Client: The target is a LexA family protein from an unclassified Paenibacillus: MGERQQAIIKFIAKYKTEHGYPPSNREIQAAVGLASVSTVNGHIDRLEKNGFITRKTDSPRTITLTDKGLTAAQ

The starting antibody Fv, numbered sequentially along each chain, is: VH: QVQLVQSGAEVKKPGSSVKVSCKVSGGTLNEHTINWVRQAPGQGLEWMGRILPFIDLTNYAQKFQGRVTITADESTSTAYMELSSLRSEDTAVYYCARIDPEINREIWGQGTMVTVSS VL: DIQMTQSPSSLSASVGDRVTITCQASQDVENLLNWYQHKPGKAPNLLISDASRLHTGVPSRFSGSGSGTHFTFTISSLQPEDIATYYCQHDYGFSRYTFGQGTKLEIK

Consultant: Every structure and binding change here is a computed prediction, not a measurement.

Client: With H: and L: marking the binder's heavy and light chains, and target residues unprefixed, estimate whether H:T33S/H:I55L/H:P101W/H:N104F improves, impairs or maintains binding.

Consultant: It likely impairs it severely. Originally, H:T33, the H:P101 backbone and H:N104 hydrogen-bond to A31, R26 and Q29 respectively, while H:I55 rests against A7 and K10. The variant cannot be placed reliably. The new aromatics may crowd the interface, but no single replacement can be blamed.

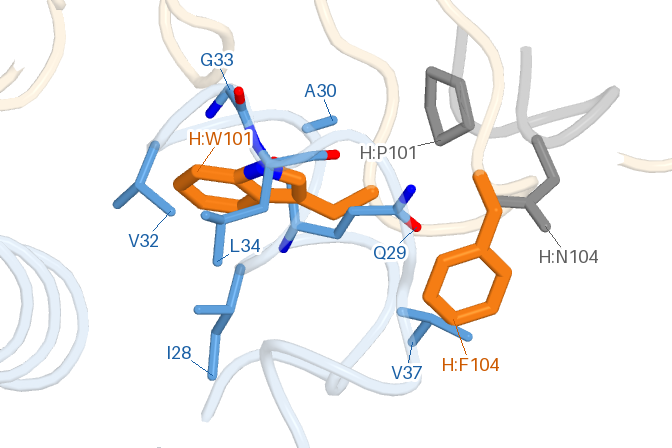
H:P101W/H:N104F overlaid on the earlier pose near Q29, A30 and L34, with old side chains gray, new ones orange and target residues blue. The close-ups each come from a single predicted structure, whose polar contacts are dashed; the text follows the consensus of the predictions, so the two can differ.

Client: Is L:D50N harmful or helpful to the complex?

Consultant: Very harmful, by prediction. The aspartate in CDR-L2 hydrogen-bonds to S38 and T39, and with asparagine no dependable binding mode emerges. The two are similar in size, so these target hydroxyls may prefer a charged acceptor.

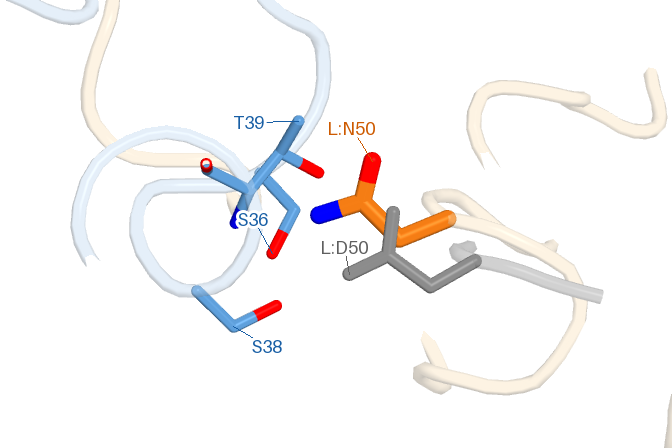
L:D50N overlaid on the earlier pose beside S36, S38 and T39.

Client: Is binding preserved, improved or reduced following H:F54E?

Consultant: Predicted binding is greatly reduced. The CDR-H2 phenylalanine lies against F11, K14, Y15 and E18 on a target helix. Glutamate leaves the docking uncertain, plausibly because it removes nonpolar packing and puts negative charge near E18.

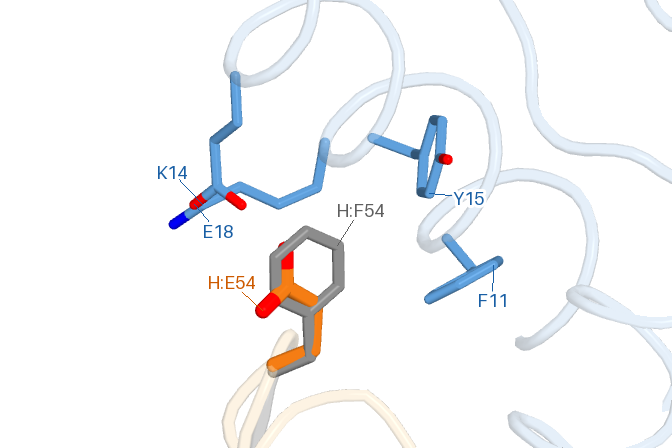
H:F54E with F11, K14, Y15 and E18.

Client: What happens to affinity when H:I99Y is introduced?

Consultant: Predicted affinity holds about steady. Isoleucine in CDR-H3 touches Q29, A30, G33 and L34. Tyrosine gives up G33 and L34 but hydrogen-bonds to R26 and Q29, while H:N104 loses its bond to Q29. The trade seems even, and isoleucine stays.

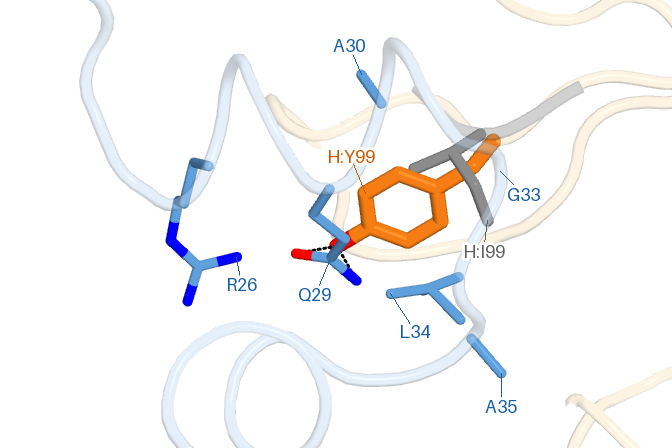
H:I99Y with R26, Q29, A30, G33 and L34.

Client: Does H:E31T compromise binding relative to the running best?

Consultant: No, it's a predicted improvement, and it carries forward. Glutamate in CDR-H1 leans on Y15 and hydrogen-bonds to target H19, whereas threonine meets F11. A short, uncharged side chain with a methyl group may suit this aromatic patch better.

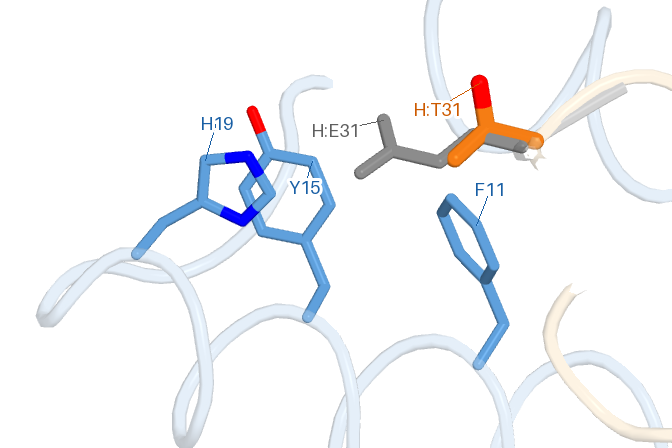
H:E31T with target F11, Y15 and H19.

Client: So if I introduce H:F54R/H:L57R/H:P101D/L:E30R, does binding go down?

Consultant: Yes, modelled binding drops steeply. Beforehand, H:F54 covers the F11 patch, H:L57 grazes A7, H:P101 contacts R26 and A30, and L:E30 forms a salt bridge with R46. The variant has no trustworthy pose. Repulsion between the added arginines and K10, K14 or R46 is possible, but the replacements' effects are inseparable.

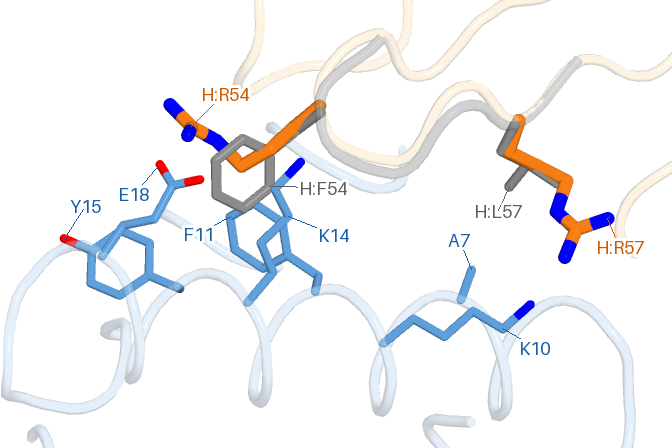
H:F54R/H:L57R overlaid on the earlier pose near A7, K10, F11 and K14.

Client: Would you expect H:L52F to improve, impair or maintain binding?

Consultant: It likely impairs it greatly. Leucine sits against A31. Phenylalanine keeps that contact and reaches F11, and H:T33 picks up V32. Those gains don't explain the loss, though the ring may be too bulky here.

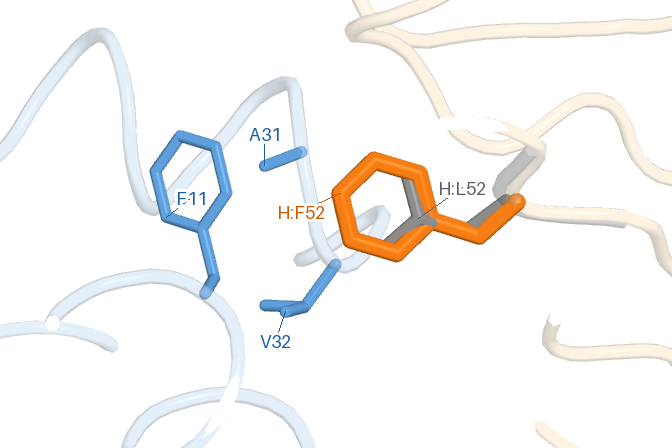
H:L52F with F11, A31 and V32.

Client: Does H:F54L harm or help the complex?

Consultant: It is predicted to help, and joins the running best. Leucine retains packing with F11, K14, Y15 and E18, though the backbone hydrogen bond to K14 goes. H:T31 gains Y15, H:I55 gains F11 and H:P101 gains Q29, while H:T33 loses its backbone bond with A31 and H:I99 leaves Q29 and A30. A smaller hydrophobic group may let its neighbors settle against the helix.

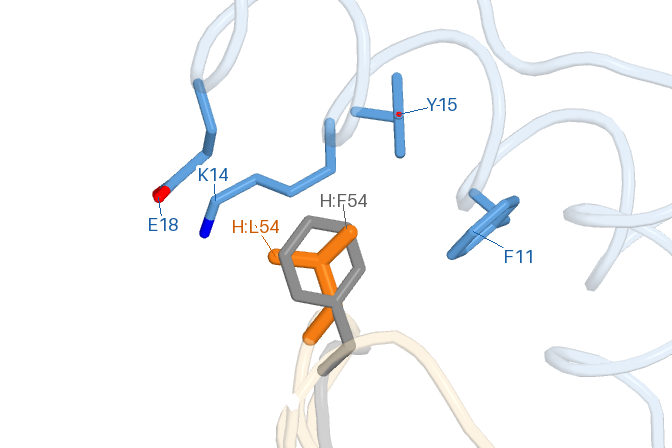
H:F54L with F11, K14, Y15 and E18.

Client: Following L:L32Y, is binding preserved, improved or reduced?

Consultant: Reduced, in the prediction. Leucine in CDR-L1 touches T39, and tyrosine adds target H43. Elsewhere, H:I99 and H:N104 take over Q29 from H:P101, H:I55 loses F11 and L:D50 loses a hydrogen bond to S36. The losses may outweigh the extra reach, and leucine stays.

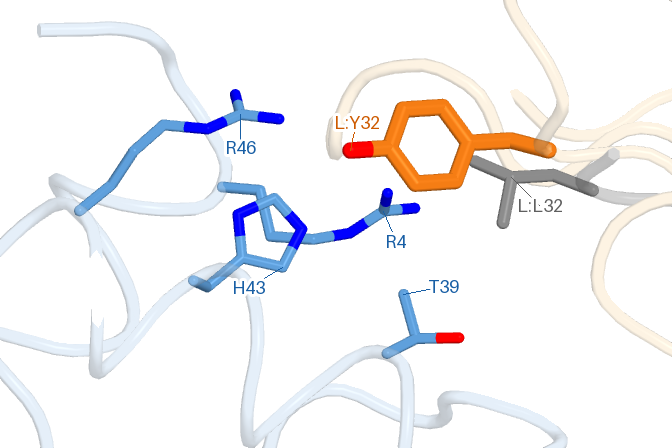
L:L32Y with target R4, T39, H43 and R46.

Client: What does L:E30G do to affinity?

Consultant: Computed affinity falls. In the running best this glutamate has no stable target contact, and glycine has none either. H:R50 even gains a hydrogen bond to the V32 backbone, so contacts don't explain the decline. Glycine might loosen CDR-L1.

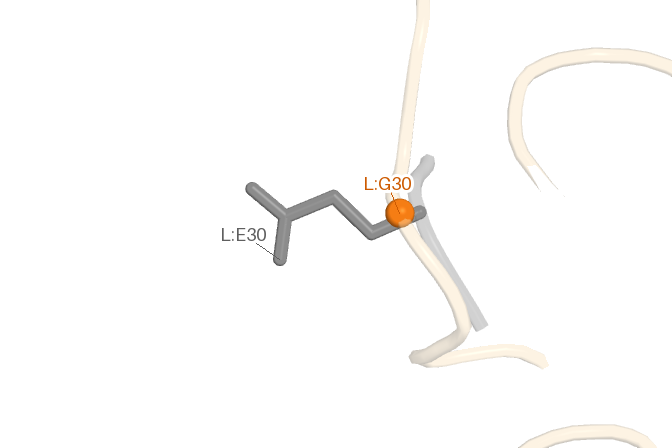
L:E30G, with no target residue near enough to draw.

Client: Does H:H32L/H:R50I/H:L54V/H:N104S compromise binding?

Consultant: Yes, it heavily compromises predicted binding. Beforehand, H:H32 rests on A30, H:R50 brushes A31 and V32, H:L54 covers the F11 patch and H:N104 has no lasting contact. The new arrangement is too uncertain to read. Valine may be too short, but any of these replacements could contribute.

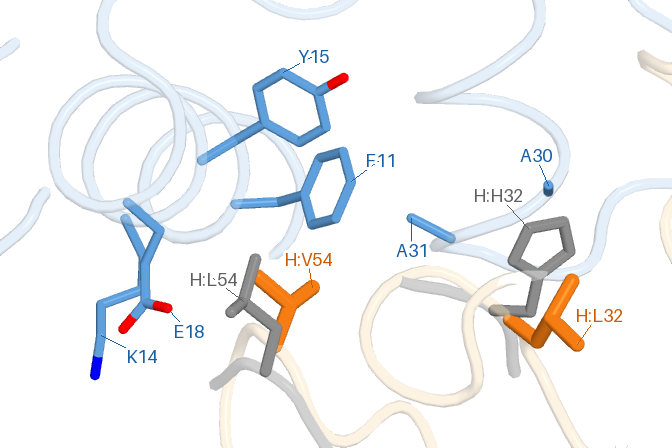
H:L54V/H:H32L overlaid on the earlier pose near F11, Y15, A30 and A31.

Client: If I introduce H:I55F, does binding go down?

Consultant: Yes, it is expected to drop sharply. Isoleucine fits against A7, K10 and F11, whereas phenylalanine exchanges A7 for K14. H:T31 loses F11 and Y15, and H:L54 loses Y15, suggesting that the ring displaces its neighbors from the aromatic patch.

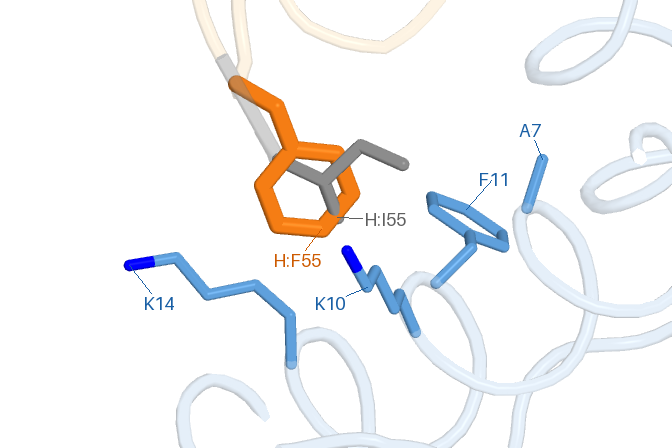
H:I55F with A7, K10, F11 and K14.

Client: Estimate the effect of H:T31S/H:L54R/H:P101G/H:N104G on binding.

Consultant: It likely impairs it badly. In the running best, H:T31 and H:L54 share F11 and Y15, H:P101 lies along R26, Q29 and A30, and H:N104 has no regular target partner. No reliable complex emerges afterward. Lost nonpolar surface and a floppier CDR-H3 are both plausible causes.

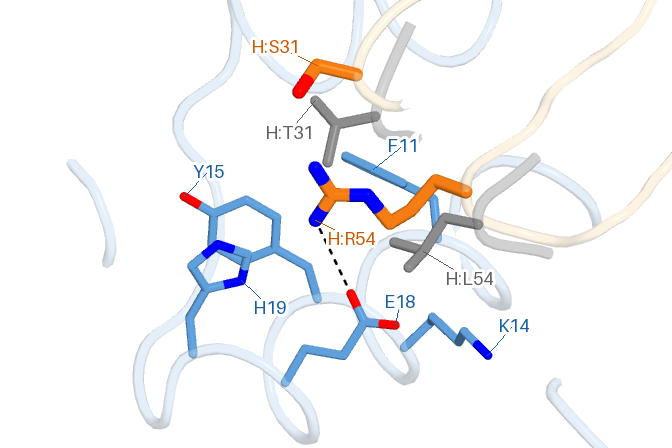
H:L54R/H:T31S with F11, K14, Y15 and E18.

Client: Is H:I55P harmful or helpful?

Consultant: It is predicted to be very harmful. Like phenylalanine, proline keeps K10 and F11 but trades A7 for K14. Among other shifts, H:L54 loses F11 and L:D91 loses a hydrogen bond to the A35 backbone. Isoleucine's shape seems to matter, and proline may also distort CDR-H2.

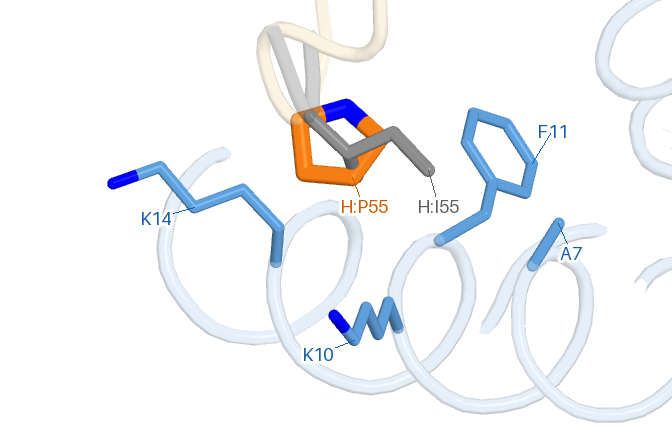
H:I55P with A7, K10, F11 and K14.

Client: Is binding preserved, improved or reduced with H:I103L?

Consultant: Modelled binding is roughly preserved. Neither side chain consistently reaches the target from this CDR-H3 position, which fits a neutral result. Isoleucine stays.

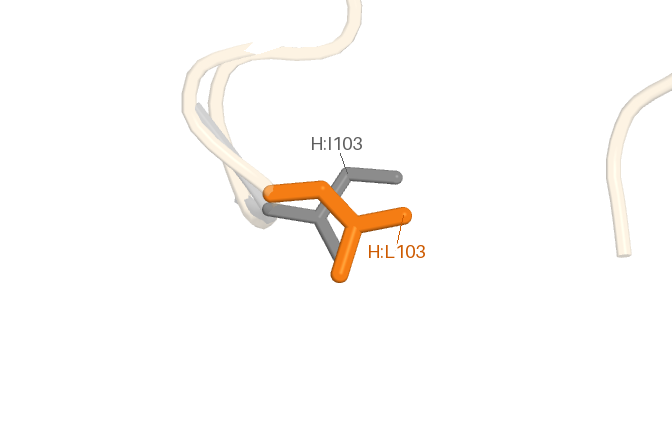
H:I103L, with no target residue near enough to draw.

Client: What happens to affinity with H:D100E/L:L32Y/L:H55L/L:Y97L?

Consultant: Predicted affinity rises, making this the running best. L:Y32 hydrogen-bonds to target H43, in place of leucine's packing against T39. The other new residues make no steady contact, and of their predecessors only L:H55 grazes the target, at A35. H:T31 gains a backbone bond with A31, and H:I99 and L:R53 engage A35, while H:I55 loses F11, L:D50 loses S36 and L:D91 loses L34. Since L:L32Y alone fares worse, the benefit appears to need something from its companions.

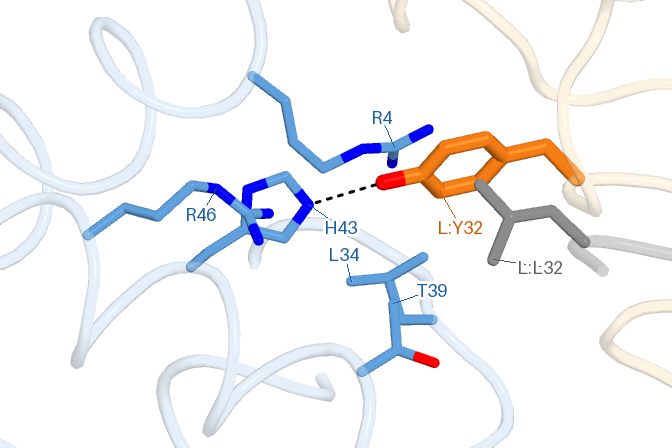
L:L32Y with target R4, L34, T39, H43 and R46.

Client: Which design is best overall?

Consultant: The one carrying H:E31T/H:F54L/H:D100E/L:L32Y/L:H55L/L:Y97L. Its predicted binding is far better than the start's, and its interface is modelled with confidence: VH: QVQLVQSGAEVKKPGSSVKVSCKVSGGTLNTHTINWVRQAPGQGLEWMGRILPLIDLTNYAQKFQGRVTITADESTSTAYMELSSLRSEDTAVYYCARIEPEINREIWGQGTMVTVSS VL: DIQMTQSPSSLSASVGDRVTITCQASQDVENYLNWYQHKPGKAPNLLISDASRLLTGVPSRFSGSGSGTHFTFTISSLQPEDIATYYCQHDYGFSRLTFGQGTKLEIK

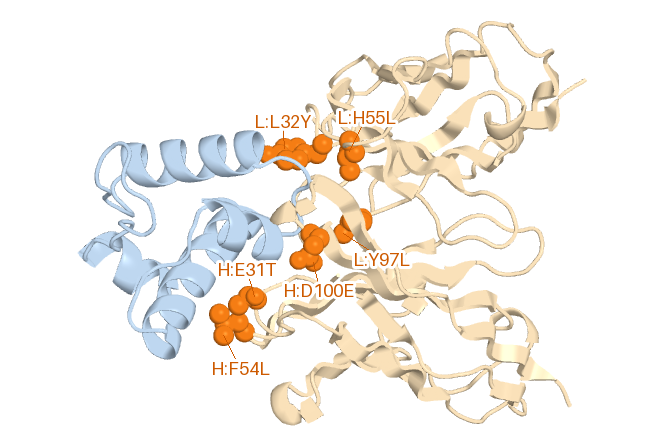
The whole final complex, target pale blue and binder pale orange, with side chains that differ from the start as orange spheres.

Client: What does this target want from a binder?

Consultant: The predictions favor modestly sized, uncharged side chains around F11 and Y15: H:T31, H:L52, H:L54 and H:I55. They disfavor glutamate at H:54, phenylalanine at H:52 or H:55, and proline at H:55.

Along R26 to A35, the favored design uses hydrogen bonds from H:T33 and packing from H:H32, H:I99 and H:P101, with tyrosine tolerated at H:99. Every variant replacing H:P101 fares far worse, though always alongside other replacements.

The light chain supplies mostly polar partners: L:D50 for T39, L:Y32 for H43, L:R53 for the A35 backbone and L:D91 for a salt bridge with R4. L:F94 adds packing against E3, R4, A7 and V32. Here the predictions favor keeping aspartate at L:50, avoiding glycine at L:30, and using L:Y32 together with its accompanying replacements.